# A minibinder against an AMMECR1 domain-containing protein

The target was an AMMECR1 domain-containing protein from an Atribacteria bacterium.

Target sequence: MKAKEESAYVRLARETVENYIKHGKIITPPLGLPEEMTNQKAGAFVSIKKFGNLRGCIGTFMPTQENIAQEIIKNAISAAVDDPRFSPVTVSELGDLIIFSSLF

Starting binder: ERRYNAMLLFERKDDPDDMVQVPLRNATREEIEEKIRENIREGWIPENVTLGFADEEDGEPYRYSVEYDPETGILRFSGPDGSYEFNAQ

A model of the two together, with the target as the first chain:
């Protein structure tokens, strides 16, 4: 996946982090996602970098949520605010983040 | 022998925003180390390693910060249970 074109996984993870950090909102899966993201279960990982450095990386090795979209939403929030190696992401950092997501 | 589920995070040497996550399921330590060597040979730089015991998929994973020294070929993992290193060349 090139950074210029984002996958549906990456787009969902970015939207999740932005809404959570800006507004305290946990989004629900938006309409128009690929069907497998709402019809299948998997573990998923979300990785966040800032200026070339790791900023958070949280994931699951098995499904813990109803579907892939909800798994990504949960892990994106955790990568942004619950990785014990890092402080929570702040609003001022959002424009500097590079986010990646993939299934396990 | 102990087996793990692992998610390996790499970045491209010439583009740190170009990332890949490489899964290994039910892998030994030796298999994980060899996968890391393969990716280093292909021009990737290891950034993060997350491990879980393969027989405890709902257990809390171990997250390791990773430092690779291309001059010596030594990869060092630093996590909550300590650190270890191996030759990744």
């Amino acid at each position: 996946m090139k950074a210029k074109e984002e996958s549906a996984y990456v787009r969902l993870a970015r939207e999740t982090v932005e809404n959570y950090i800006k507004h305290g909102k946990i989004i629900t899966p938006p309409l128009g996602l690929p069907e497998e993201m709402t019809n299948q279960k998997a573990g998923a990982f979300v990785s966040i970098k800032k200026f070339g450095n790791l900023r958070g990386c949280i994931g699951t090795f098995m499904p813990t949520q109803e579907n892939i979209a909800q798994e990504i939403i949960k892990n994106a929030i955790s990568a942004a605010v619950d990785d014990p190696r890092f402080s929570p992401v702040t609003v001022s950092e959002l424009g500097d983040l590079i986010i990646f997501s993939s299934l396990f | 022998e102990r087996r793990y589920n692992a998610m390996l995070l790499f970045e491209r040497k010439d583009d740190p925003d170009d990332m890949v996550q490489v899964p290994l399921r039910n892998a030994t330590r030796e298999e994980i180390e060899e996968k890391i060597r393969e990716n280093i040979r292909e021009g990737w730089i290891p950034e993060n390693v997350t491990l879980g015991f393969a027989d405890e998929e709902d257990g809390e994973p171990y997250r390791y910060s990773v430092e690779y020294d291309p001059e010596t070929g030594i990869l060092r993992f630093s996590g909550p249970d300590g650190s270890y290193e191996f030759n990744a060349q």

Nothing was tested at the bench, so all structures and effects on binding described here are computed predictions.

## The contacts with target Arg85 and Ser102

The first mutant was Asn48His/Asp58Gly. On the binder's third strand, Asn48 lay against target Leu54 and Cys57 and hydrogen-bonded to target Arg85, while Asp58, in a loop, only grazed target Met62. The mutant ranked higher and became the parent, the design on which further swaps were made. His48 kept the asparagine's contacts and also rested against Arg85, Gly58 remained marginal, and binder Arg63 now had its positive charge close to that of Arg85. A ring that both packs and hydrogen-bonds may suit an arginine neighbour, but the gain could not be assigned to either swap.

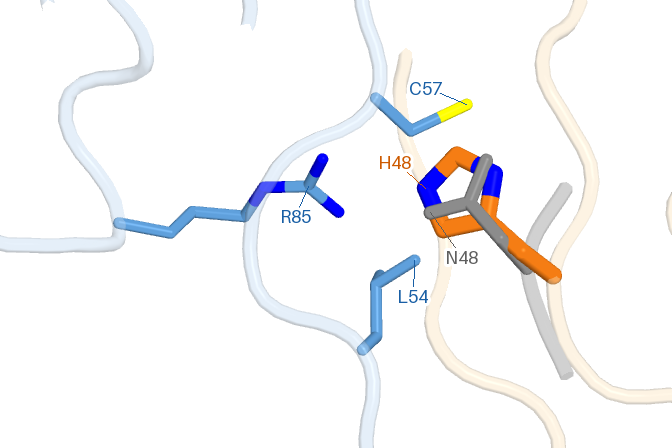
Asn48His beside target Leu54, Cys57 and Arg85, with the old side chain gray, the new one orange and target residues blue. In every panel, a dashed line is a polar contact in that particular model; the text follows the consensus of the predictions, so the two can differ.

Gln21Val/Glu57Leu came next. Gln21, on the binder's second strand, hydrogen-bonded to target Ser47 and Ser102 and touched Phe100; the loop residue Glu57 leaned on target Met62. This pair ranked far lower. Leu57 still met Met62, and Val21 touched Phe100 and Ser102, but the hydrogen bonds were gone. Binder Leu9, Met19 and His48 also lost packing against target Ser47, Ile98 and Arg85, respectively. Leaving the serine hydroxyls without their partner was a plausible cause, although Leu57 may have contributed.

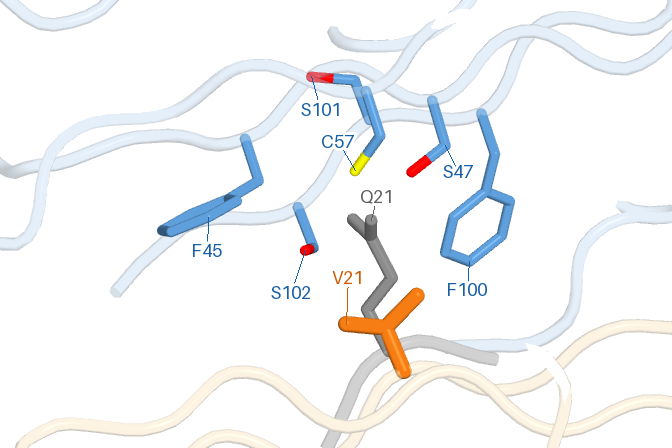
Gln21Val with target Phe45, Ser47, Cys57, Phe100, Ser101 and Ser102.

## The flank along target Phe61, Phe104 and Met62

Leu51Pro altered a third-strand residue that only brushed target Phe61. It ranked far below the parent. Proline touched Phe61 just as lightly, yet binder Leu9, Met19 and Gln21 came away from target Ser47, Ile98 and Phe100, respectively. Proline lacks a backbone NH and fits poorly within a sheet, so it probably distorted the scaffold that presented those side chains.

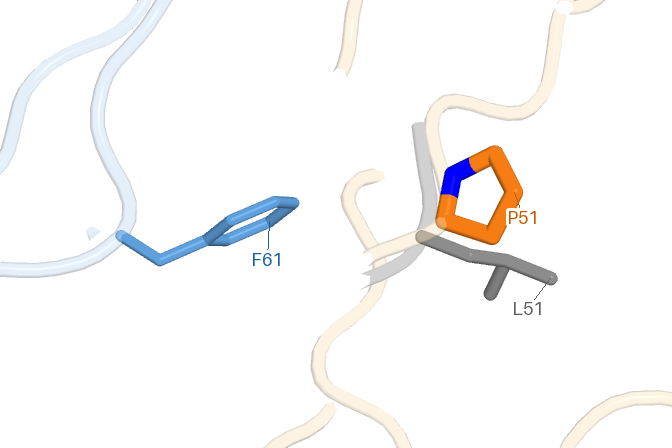
Leu51Pro near target Phe61.

Asp18Tyr/Arg25Val changed both ends of the binder's second strand, where Asp18 had no consistent partner and Arg25 lay against target Phe104. The ranking fell a long way. The mutant could not be placed reliably on the target, so there were no new contacts to interpret, and either swap could have been responsible.

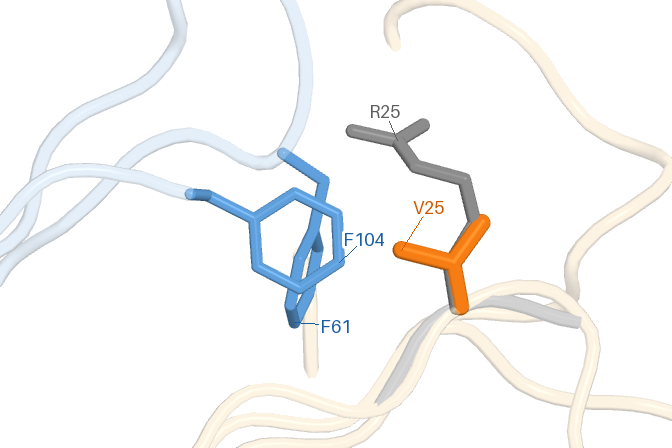
Arg25Val near target Phe61 and Phe104, with the mutant superposed on the parent's pose.

Glu57Pro replaced the loop glutamate that rested on target Met62. It ranked higher and was carried forward. Pro57 kept that contact, while binder Arg63 lost its packing against target Ile58. With no added contact to explain the gain, my guess was that proline steadied the loop while offering a compact, nonpolar surface to the methionine.

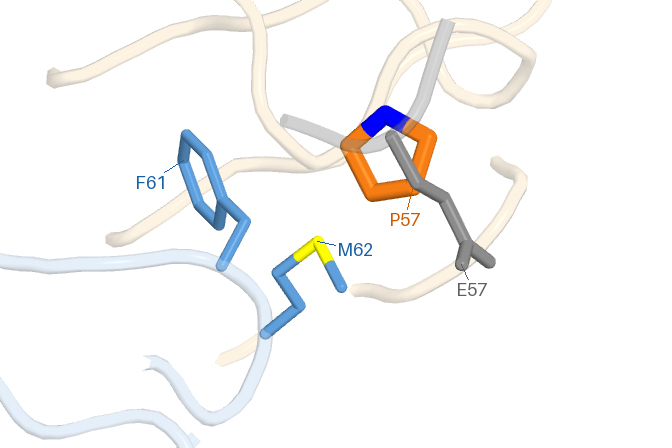
Glu57Pro beside target Phe61 and Met62.

## The sheet around target Ser47

Gln21His revisited the binder glutamine that bonded to target Ser47 and Ser102 and touched Phe100. This mutant ranked above its parent and took its place. His21 preserved the hydrogen bonds and the Phe100 contact, and added packing against target Phe45, Ser101 and Ser102. An imidazole seemed well matched to a site where hydroxyls sit among aromatic rings, since it offers polar nitrogens along with a flat face. Valine had offered no such hydrogen bonding.

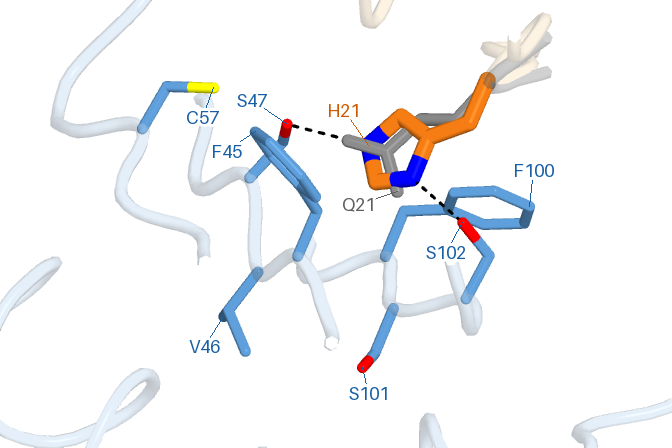
Gln21His among target Phe45, Val46, Ser47, Cys57, Phe100, Ser101 and Ser102.

## The surface of target Phe61

Gly52Val put a side chain on a third-strand position that had only a glancing contact with target Phe61. The ranking was essentially unchanged, and the parent stayed. Val52 did settle against Phe61, as did binder Met7, but this extra hydrophobic contact brought no evident benefit.

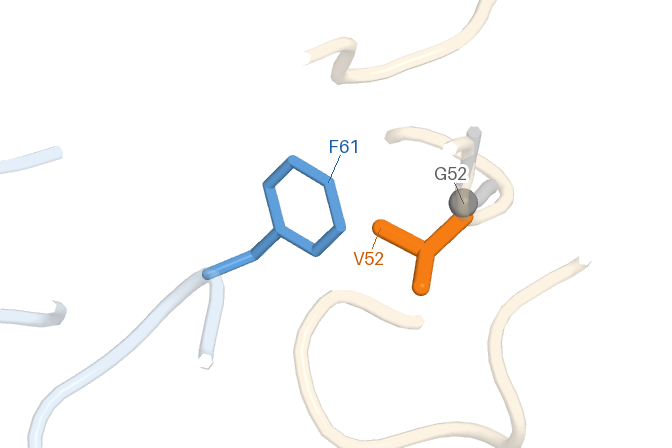
Gly52Val beside target Phe61.

Gly52Phe placed an aromatic ring at the same glycine, again at the fringe of target Phe61. It ranked far lower. Phe52 lay against Phe61 and no contact was lost, so the contacts did not explain the drop. Since valine was tolerated, the larger ring may have crowded the site or strained the binder.

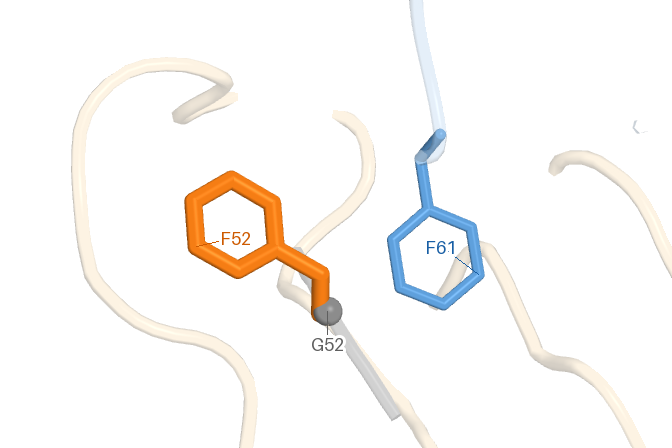
Gly52Phe beside target Phe61.

Asn5Leu/Gly52Val combined the valine with a swap on the binder's first strand, where Asn5 touched target Phe61 and Phe104. The pair ranked level with the parent and was set aside. Leu5 met the same rings and Val52 again reached Phe61, while binder Glu47 lost a hydrogen bond it had been making to the backbone of target Leu54. As valine alone had been neutral, leucine apparently added little, even with aromatic neighbours.

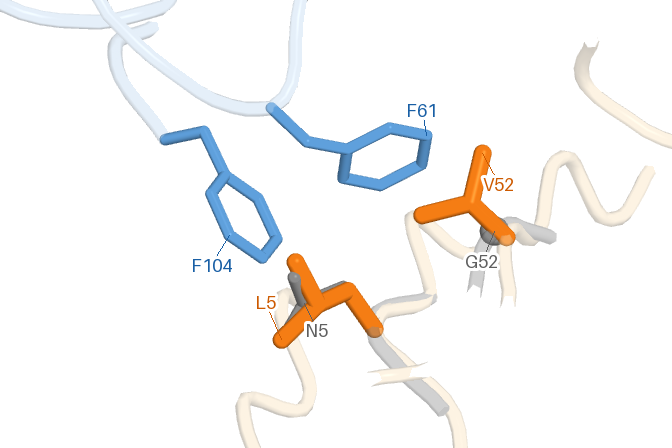
Asn5Leu/Gly52Val with target Phe61 and Phe104.

## The partners of the binder's second strand

Met19Tyr exchanged a flexible binder side chain that lay against target Lys49, Ile98 and Phe100. The mutant ranked about the same and was not kept. Tyr19 hydrogen-bonded to target Ser47, including its backbone, and retained Lys49 and Phe100, but gave up Ile98. Binder Leu9 meanwhile shifted from target Ser47 to Cys57. The new polar bonds may simply have offset the lost packing.

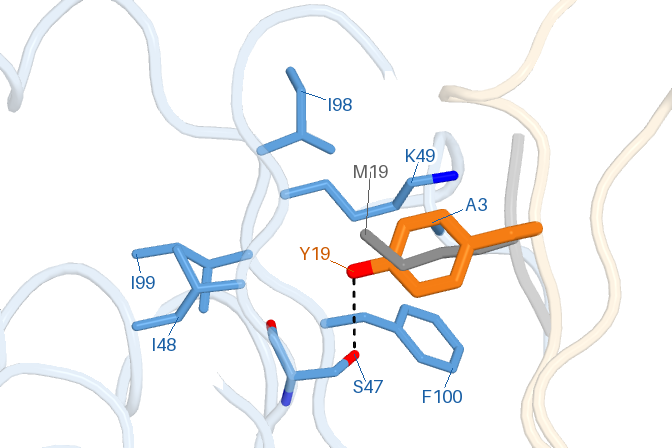
Met19Tyr with target Ala3, Ser47, Ile48, Lys49, Ile98, Ile99 and Phe100.

Arg25His shortened the binder residue lying against target Phe104. It ranked neither clearly higher nor lower, so Arg25 remained. Histidine maintained the contact, suggesting that Phe104 accepts either flat group and does not require arginine's charge. Whether valine alone would serve there was still unknown.

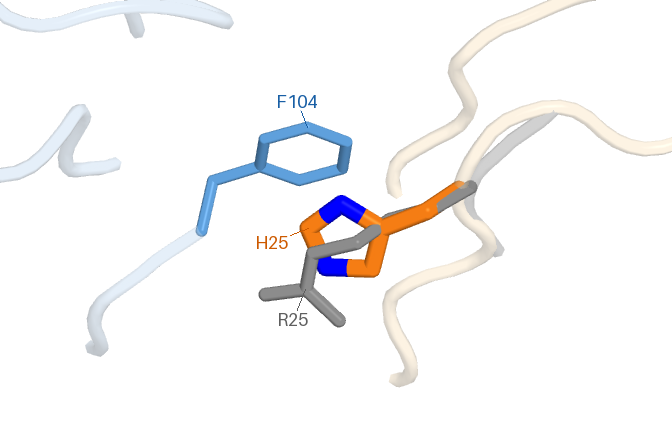
Arg25His beside target Phe104.

## Around the binder's third strand

Asn5Leu/His48Asn paired the leucine with a return to the starting residue at position 48. In the parent, Asn5 touched target Phe61 and Phe104, and His48 contacted target Leu54, Cys57 and Arg85. The ranking hardly moved, and neither swap was adopted. Leu5 kept its neighbours; Asn48 lost the packing against Arg85 but held the hydrogen bond and the other contacts. Binder Pro61 and Arg63 picked up target Phe61 and Ile58, respectively, and binder Glu47 lost its bond to the Leu54 backbone. Histidine thus looked dispensable in this background, a reason not to credit it with the first mutant's gain.

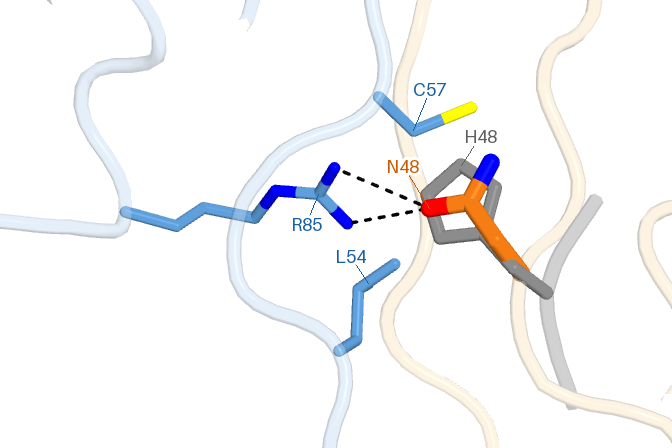
His48Asn beside target Leu54, Cys57 and Arg85.

Leu51Arg put a charge in place of the binder leucine that skimmed target Phe61. This mutant ranked alongside the parent, which was retained. Arg51 was equally remote from Phe61. Tolerance of so different a side chain supported the idea that proline's penalty had come from the backbone.

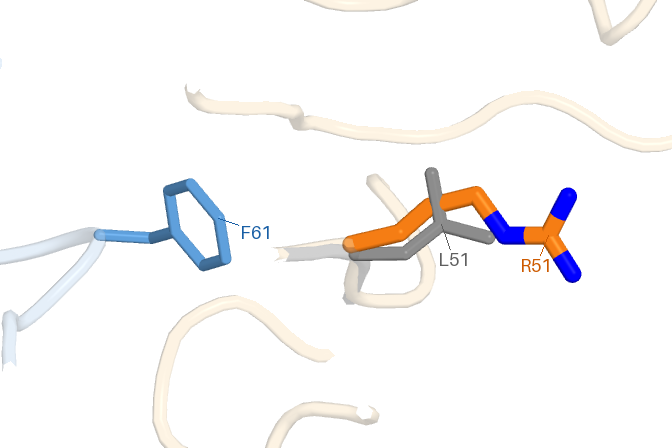
Leu51Arg near target Phe61.

## The loop facing target Met62

Gly58Ala added a methyl group to a binder loop position only faintly in contact with target Met62. There was no real change in rank, and glycine stayed. Ala58 remained peripheral, and the bond from binder Glu47 to the target Leu54 backbone disappeared, again without evident cost. The loop did not appear to need glycine's special flexibility.

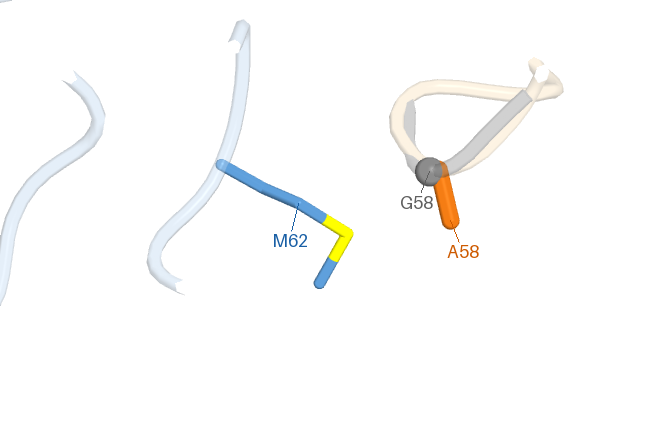
Gly58Ala near target Met62.

His21Gln/Pro57Asp removed the binder histidine seated among target Phe45, Ser47 and residues 100 to 102, together with the proline against target Met62. It ranked far lower. Gln21 kept the serine hydrogen bonds and Phe100 but lost the wider packing, while Asp57 still touched Met62. The earlier comparison of glutamine with histidine suggested that position 21 accounted for part of the fall. A flexible, charged replacement for proline probably added to it.

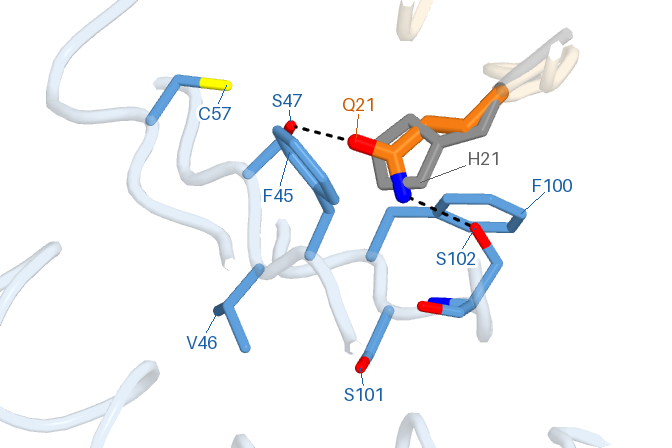
His21Gln among target Phe45, Val46, Ser47, Cys57, Phe100, Ser101 and Ser102.

Pro57Tyr offered target Met62 an aromatic ring in place of the proline resting against it. The mutant ranked lower, so proline was retained. Tyr57 also contacted Met62, but binder Glu47 lost a salt bridge to target Lys49. Every residue tried at position 57 had reached the methionine, which pointed to loop shape or rigidity as proline's likely advantage.

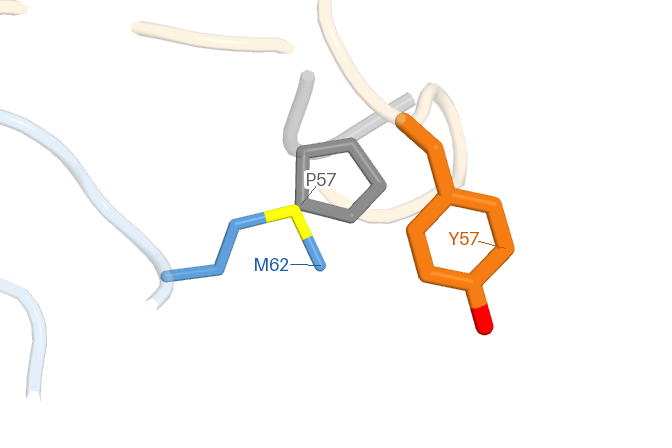
Pro57Tyr beside target Met62, with the parent superposed on the mutant's pose.

## What the target wants

The best design carried Gln21His/Asn48His/Glu57Pro/Asp58Gly. It ranked far higher than the start, and its interface was predicted with confidence.

Final binder: ERRYNAMLLFERKDDPDDMVHVPLRNATREEIEEKIRENIREGWIPEHVTLGFADEPGGEPYRYSVEYDPETGILRFSGPDGSYEFNAQ

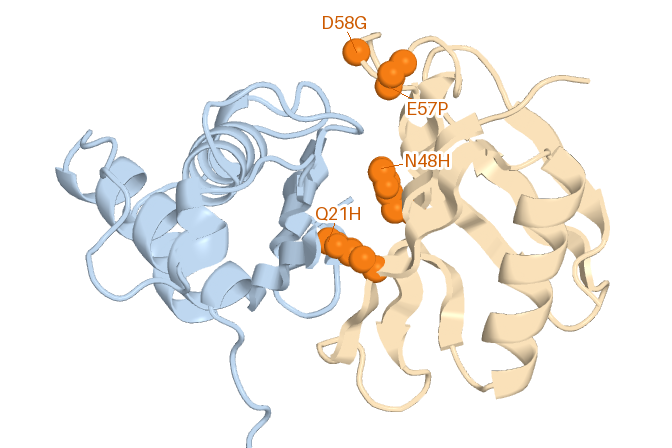
The whole final complex, with the target pale blue, the binder pale orange and side chains that differ from the start as orange spheres.

The predictions favor a binder sheet laid against the target's strands, with histidine at binder position 21 to hydrogen-bond to target Ser47 and Ser102 while packing against Phe45 and Phe100. They also favor proline at binder position 57, beside target Met62. These were the swaps that raised the ranking on their own. At binder position 48, either histidine or asparagine appeared able to supply a hydrogen bond to target Arg85.

Around these positions, the modelled interface covered target Phe45, Phe61 and Phe104 with binder Asn5, Met7, Pro23, Arg25 and Thr50, and target Ile98 and Phe100 with Met19. Binder Glu11 and Glu47 paired with target Lys49, and Asp18 with target Lys4, although the value of these salt bridges was never isolated. Binder positions 5, 19, 25, 51 and 58 each accepted an alternative without improving.

The predictions argue against proline in the strand at binder position 51, phenylalanine at 52 and tyrosine at 57. Less certainly, because they came in pairs, they disfavor valine at 21, aspartate at 57 and the combination of Tyr18 with Val25. More hydrophobic contact with target Phe61 did not help; the extra packing that did accompany a gain came from a residue that also kept its polar partners satisfied.